Biochemist: The target is a DUF6301 family protein from Streptomyces, possibly a single domain of it: MTWHAFRNDSIRALFEKIRQEDWSWSKREVPALAERFGWVAWPESPAGQLFYKIGVDYRGVVAIFSFDGADVTHLFFTLGVNEGATTPESVESCEVLFTDVHDMVSIILGEPSDWPPSDDMEQEVQWVSGATTVTLTLRVDMVDVRWELTRQVEPQG

The starting design is a 90-residue minibinder: NFIKVEDKEIQKPILKVFSEAIDILQAQAWKAAAEKDEKEIRRVFRETRKVLSRLVGFEIESEESEELIERANAILVYLRFQEAILKSQR

This is the structural model for those sequences.
Amino acid sequence: MTWHAFRNDSIRALFEKIRQEDWSWSKREVPALAERFGWVAWPESPAGQLFYKIGVDYRGVVAIFSFDGADVTHLFFTLGVNEGATTPESVESCEVLFTDVHDMVSIILGEPSDWPPSDDMEQEVQWVSGATTVTLTLRVDMVDVRWELTRQVEPQG
Amino acid sequence: NFIKVEDKEIQKPILKVFSEAIDILQAQAWKAAAEKDEKEIRRVFRETRKVLSRLVGFEIESEESEELIERANAILVYLRFQEAILKSQR
């Protein structure tokens, strides 16, 4: 089996815990946030990002925090990964995961925003919840499901 | 292409070949991302997936194999994220 993914229950728990976390999206809060979630710092992170291992259902699932100066701009997850050759079975499993997460997030956040397709190999949906945008992306050619949380930087007066 | 390798003396040179390949792919990935070269990002992604597939197919049970698999996966996640960032800037 080359397809590996979080279980739906684990994804739901992760999503709810992140939604309920009250943090400023400041870079300096990230290590404490990761510790509270039980995430382990990755040995090699490129400049401008911090990688964390999320060792729950699947070893090697990575969370990425991306920064603009002192502010976190993105929190990015891979919910499923294909470690081997692409097969019809791995593509189907990937599409099922996308559908399950889409339905789960829609139950919690309501109907997604309209979002026009950006690529014929990509399917993307978004939900706006307060200052946070949740984006779920399926890439068939890469056989992955990406889950992304972004925060709109509010104008400061 | 599932060739299970249980002989430790045969595993060692296999893992060395994969370690060297993954070192090269990591350098290529960092460079492609720094240059914002989407075509190269996709190429390195596909090559890294191919190398990972071959490594997993040997079914080597060792700490070194696990670390190489984790490195390859981190390269893939990084390139996926970098491609997404570049698309959002268009």

Where do they meet?

Structural biologist: Binder helix 3 lies across the target's strands, covering hydrophobic F51, V62, I64 and F76 and reaching charged R139, D144 and R146. Helix 1 meets the target loop around P46, and helix 2 meets the loops bearing target E83 and M142. All structures and outcomes here are computed predictions, with no laboratory measurement behind them.

Biochemist: Call the best design so far the parent. What do V77→S and F81→L do to the starting binder?

Structural biologist: They are predicted to boost binding greatly, and this variant becomes the parent. Both sit in helix 3. Serine trades valine's packing against target V62, I64 and F76 for a hydrogen bond to T78. Leucine keeps target I64, H74 and F76 but gives up Q49 and S66. Smaller side chains may let the helix settle better.

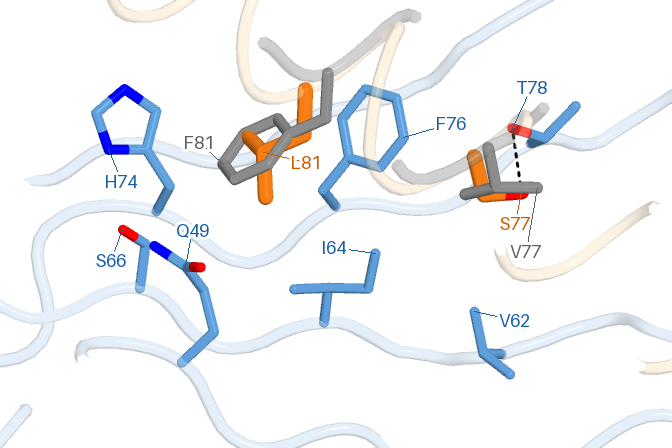
F81→L and V77→S, with old side chains gray, new ones orange, and target residues including I64, F76 and T78 blue. Each close-up shows one of several predicted models, with close polar atoms joined by dashes; the discussion ignores those that don't recur across predictions.

Biochemist: What about N73→K with L81→F?

Structural biologist: Computed binding goes down. In helix 3, lysine replaces asparagine's hydrogen bond to target E83 with a salt bridge. Phenylalanine regains target Q49 and S66, while binder R80 loses target F76. The ring may disturb neighboring packing, though the lysine could also be responsible.

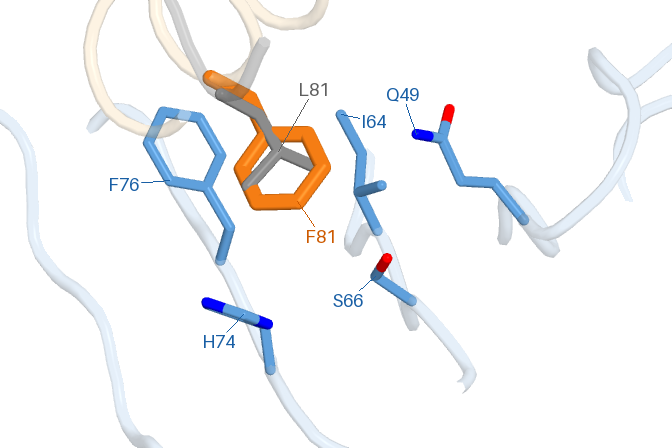
L81→F beside target Q49, I64, S66, H74 and F76.

Biochemist: And R49→N, I69→D, L81→Y and E83→Q?

Structural biologist: These are expected to hurt badly. In the parent, R49 hydrogen-bonds to the target backbone at N82 and M142, I69 rests on target R59, L81 covers the hydrophobic patch, and binder E83 pairs with target R139. The variant cannot be placed reliably, so its contacts are unknown.

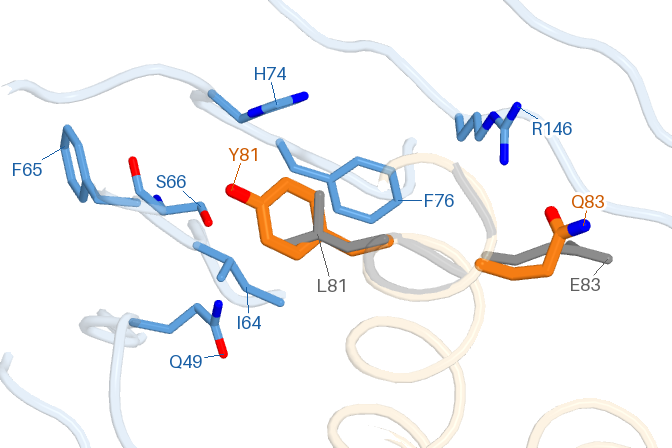
L81→Y and E83→Q laid onto the parent's pose, near target I64, H74, F76 and R146.

Biochemist: How does S77→R with E83→H fare?

Structural biologist: It is predicted to bind far worse, and in a different pose. Position 77 leaves target T78 to lie against R59, while histidine turns the salt bridge with target R139 into a hydrogen bond and touches M142. Arginine is probably too long for the space serine occupies.

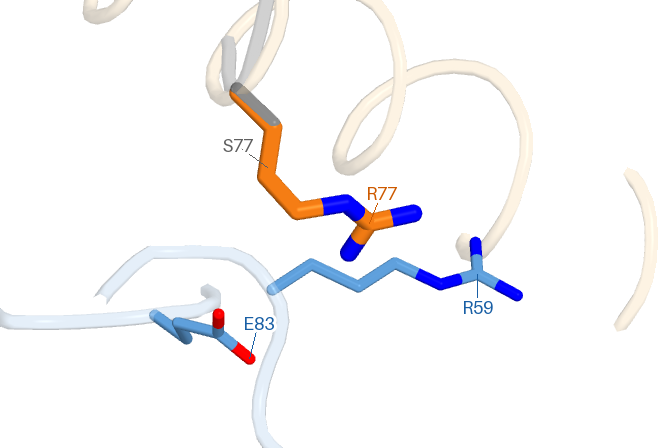
S77→R with the old binder laid onto the new pose, near target R59 and E83.

Biochemist: Suppose we combine Q26→R, L52→N, A74→W and S77→V.

Structural biologist: Computed binding drops steeply. The parent's four residues contact target E44, E83, the W42 and V62 pair, and T78, respectively. No dependable arrangement emerges for the variant. Tryptophan may overfill position 74, but that is an inference from its size.

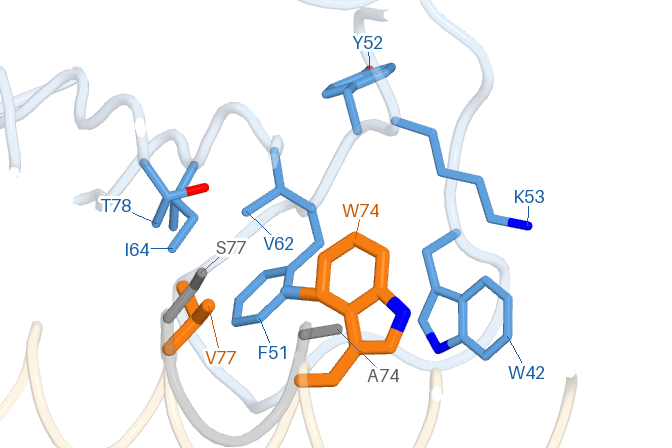
A74→W and S77→V among target W42, F51, V62 and T78.

Biochemist: What if Q26→R comes with S77→N?

Structural biologist: That is predicted to be deleterious. On helix 1, arginine makes a salt bridge to target E44 in place of a hydrogen bond. Asparagine touches target V62 but lacks serine's bond to T78, suggesting that polarity alone is insufficient at 77.

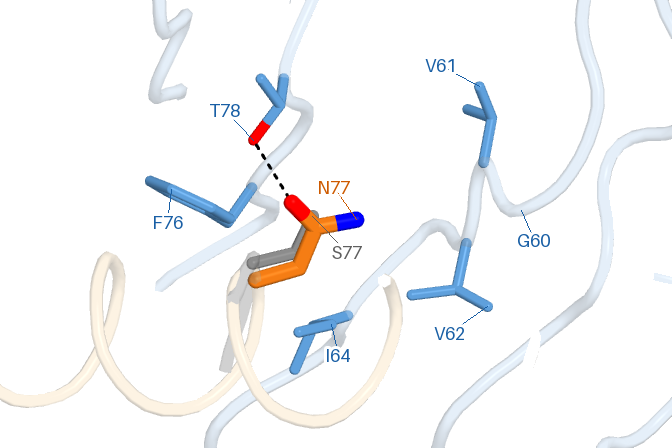
S77→N near target V62, I64, F76 and T78.

Biochemist: How about R49→L, L52→R, L81→V and E83→D?

Structural biologist: They are predicted to diminish binding sharply. On helix 2, R52 gains a hydrogen bond to the backbone of target E83, but L49 cannot make arginine's backbone bonds. On helix 3, valine no longer reaches target H74, aspartate loses the salt bridge to target R139, and S77 loses its hydrogen bond. Several anchors go at once.

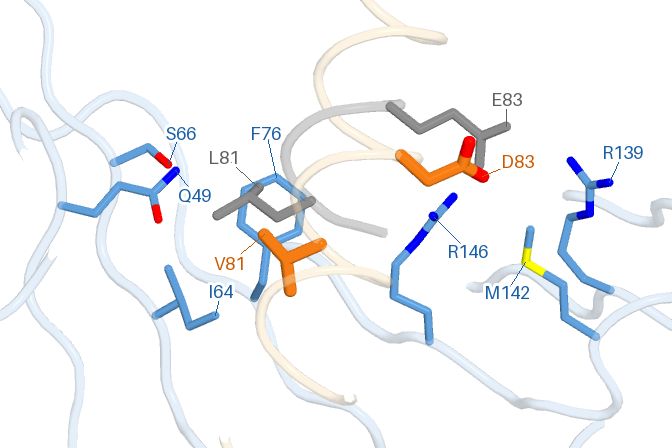
L81→V and E83→D with target I64, F76, R139 and M142.

Biochemist: What comes of N73→S and R80→Q?

Structural biologist: The pair is expected to hurt. Serine loses the hydrogen bond to target E83. Binder R80, on helix 3, lies against target R139 and R146 despite their like charge and forms a salt bridge with D144. Glutamine instead hydrogen-bonds to target T78 and D144. Either lost interaction could matter.

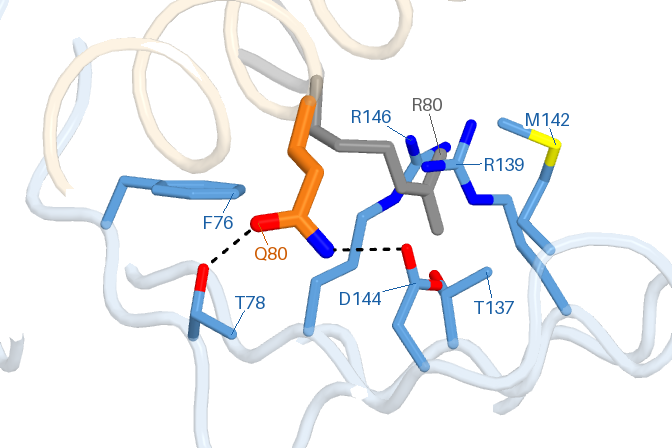
R80→Q among target T78, R139, D144 and R146.

Biochemist: And L52→P with V56→I, both in helix 2?

Structural biologist: Computed binding falls a long way. The contacts hardly explain it: proline still touches target E83, and position 56 remains peripheral, although R80 loses a backbone hydrogen bond to target R146. Proline lacks the amide hydrogen a helix needs, so it may distort helix 2.

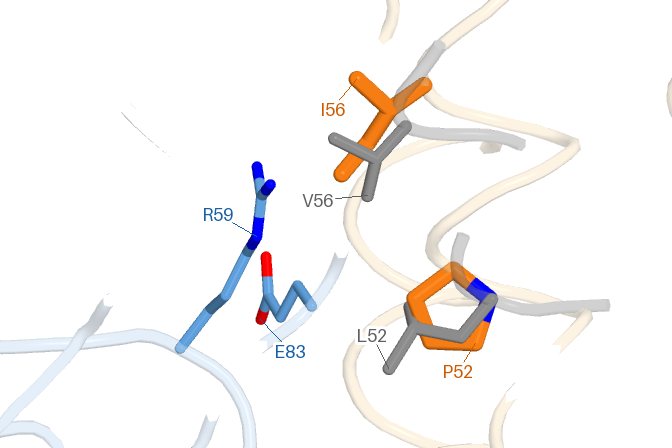
V56→I and L52→P beside target R59 and E83.

Biochemist: What of S53→N, S77→F, R80→E and A84→H?

Structural biologist: This set is predicted to be strongly deleterious. Asparagine adds a hydrogen bond to the backbone of target G84, and histidine only grazes target E148. Phenylalanine spreads over the strands but forfeits the bond to target T78. Glutamate pairs with target R146 yet sits near D144, which probably repels it.

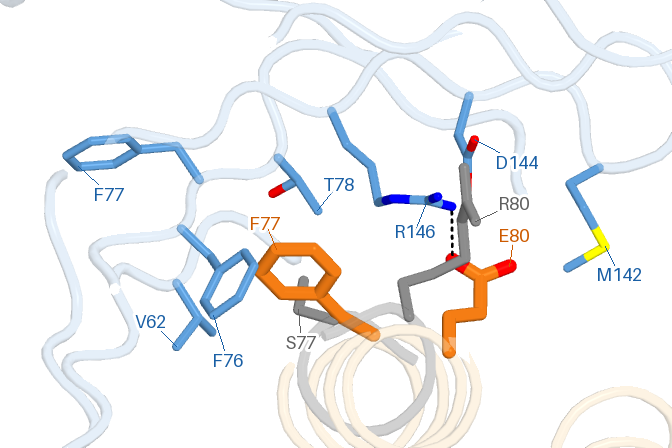
R80→E and S77→F with target F76, T78, D144 and R146.

Biochemist: What happens with A74→V and R80→S?

Structural biologist: Computed binding goes up, and both pass into the parent. Valine keeps alanine's contacts with target W42 and V62 and adds F51, plausibly filling a hydrophobic gap beneath helix 3. Serine exchanges arginine's packing and salt bridge for hydrogen bonds to target R139 and D144.

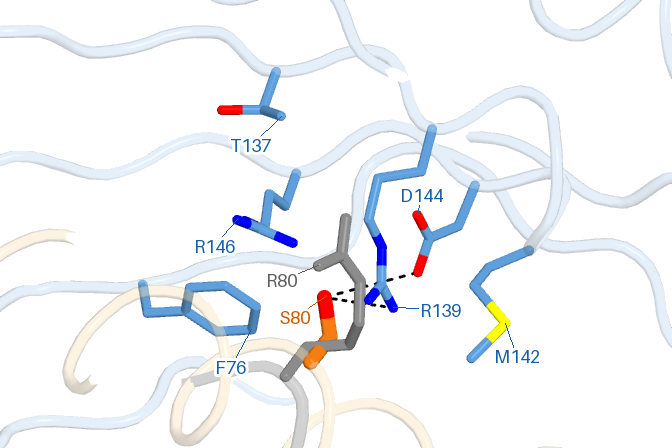
R80→S facing target R139, D144 and R146.

Biochemist: Then E70→A with S80→R?

Structural biologist: They are predicted to be neutral, so the parent stays. Alanine, on helix 3, gives up target W42, G60 and a salt bridge to K53, keeping only R59. Arginine recovers its bridge to target D144. This hints that valine drove the previous gain, without isolating it.

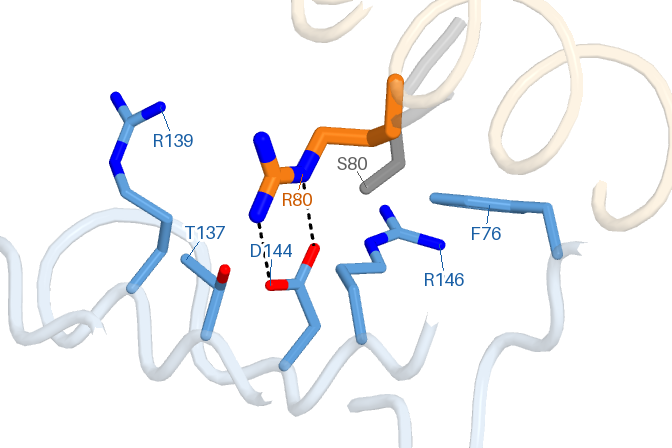
S80→R beside target F76, R139, D144 and R146.

Biochemist: And E70→A with R71→M?

Structural biologist: Computed binding is about level, and neither is kept. Methionine rests on target W42 just as arginine does. Alanine again loses the salt bridge to target K53, which therefore looks dispensable.

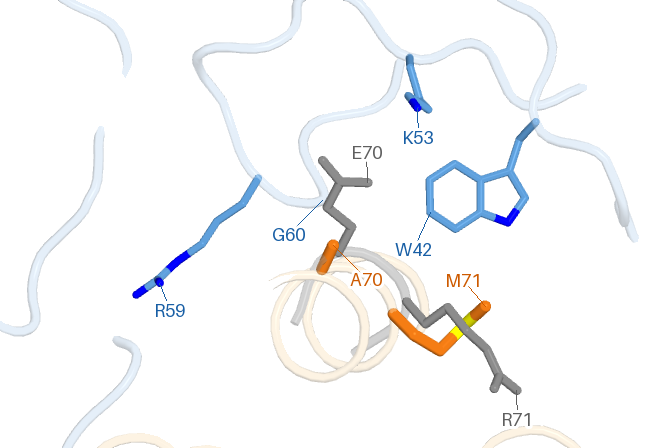
E70→A and R71→M near target W42, K53, R59 and G60.

Biochemist: What about L52→R, E70→A, R71→M and S80→R together?

Structural biologist: The combination is predicted to be beneficial and becomes the parent. R52 retains leucine's contact with target E83 and adds a hydrogen bond to the backbone of N82. A70 touches target R59, M71 shifts from target W42 to P43, and R80 pairs with target D144. The new backbone bond is a tempting explanation, since the other substitutions look neutral in pairs, but they could also act jointly.

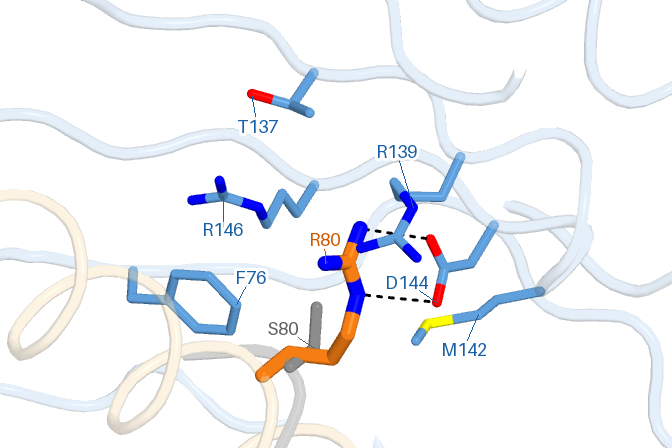
S80→R among target F76, R139, M142, D144 and R146.

Biochemist: How do V56→A, E66→D, V74→F and R80→K fare?

Structural biologist: The variant is predicted to bind much worse, and its placement is too uncertain to read contacts. In the parent, V56 is marginal, E66 and R80 form salt bridges to target R59 and D144, and V74 nestles among target W42, P43, F51, G60 and V62. Phenylalanine may be too bulky there, and keeping a charge need not preserve a salt bridge's geometry.

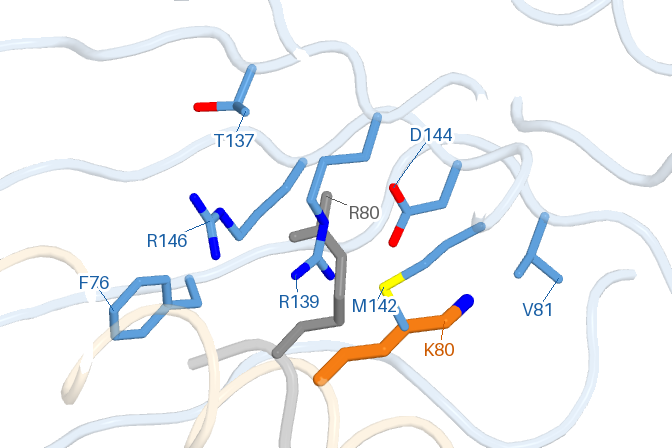
R80→K with target F76, R139, D144 and R146.

Biochemist: What do W30→Y and Y78→G do?

Structural biologist: They are predicted to diminish binding. W30 on helix 1 and Y78 on helix 3 both cover target P46 and F51, with Y78 also reaching target Q49. Tyrosine at 30 keeps only P46, and glycine makes almost no contact. Lost aromatic packing is a likely cause, and glycine may also loosen the helix.

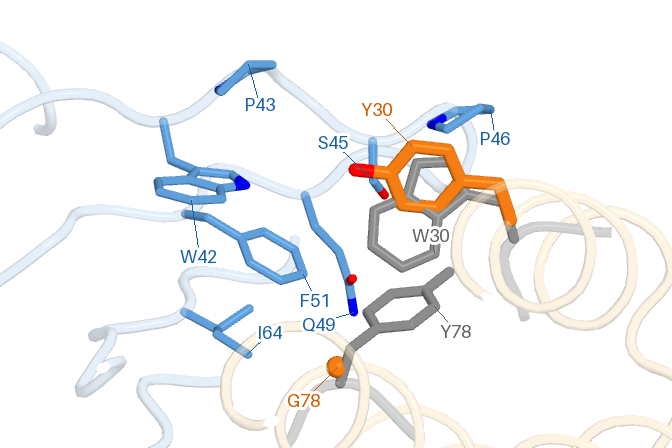
W30→Y and Y78→G near target P46, Q49 and F51.

Biochemist: And S53→N, E66→Y, R80→H and I85→E?

Structural biologist: These are expected to hurt severely. Asparagine bonds to the backbone of target G84, but tyrosine loses the salt bridge to target R59, and histidine loses the one to D144 while hydrogen-bonding to R146. Glutamate swaps isoleucine's packing on target H74 for a hydrogen bond to S66. The new bonds apparently fail to cover those losses.

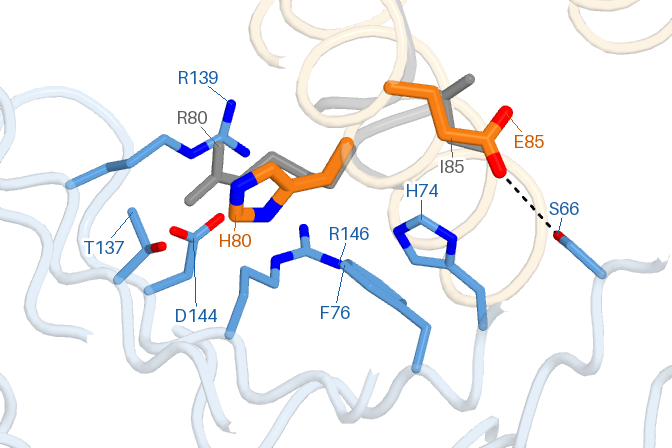
R80→H and I85→E with target S66, H74, D144 and R146.

Biochemist: Which design ranks highest overall?

Structural biologist: The one carrying L52→R, E70→A, R71→M, A74→V, V77→S and F81→L. It is predicted to bind far better than the start, with a confidently modelled interface.

Its sequence is: NFIKVEDKEIQKPILKVFSEAIDILQAQAWKAAAEKDEKEIRRVFRETRKVRSRLVGFEIESEESEELIAMANVILSYLRLQEAILKSQR

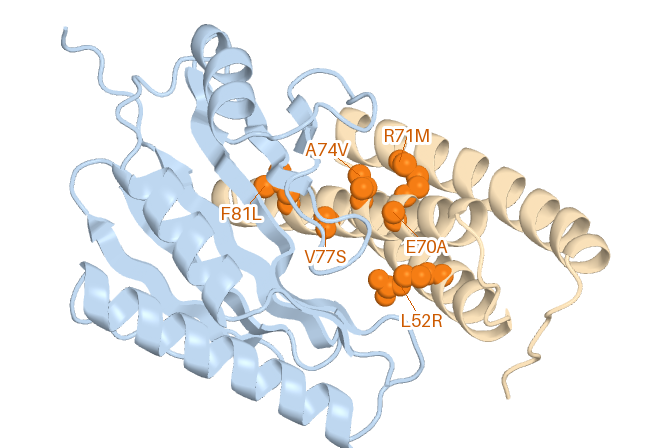
The final complex, with the target pale blue, the binder pale orange, and side chains that differ from the start as orange spheres.

Biochemist: So what does this target want from a binder?

Structural biologist: The predictions favor a helix carrying modestly sized side chains against the strands: valine at 74 beside target W42, F51 and V62, serine at 77 bonding to target T78, and leucine at 81 over target I64, H74 and F76. Binder aromatics W30 and Y78 cover target P46 and F51.

Around that core, they favor polar anchors. Binder R49 and R52 bond to the target's backbone, E66 pairs with target R59, and N73 bonds to target E83. Either arginine or serine at 80 can engage target D144, while 70 and 71 appear tolerant.

They disfavor large aromatics at 74, residues bigger than serine at 77, aromatics or valine at 81, an acid at 80, glycine at 78 and proline in helix 2. Each of those warnings is inferred from substitutions made in combination.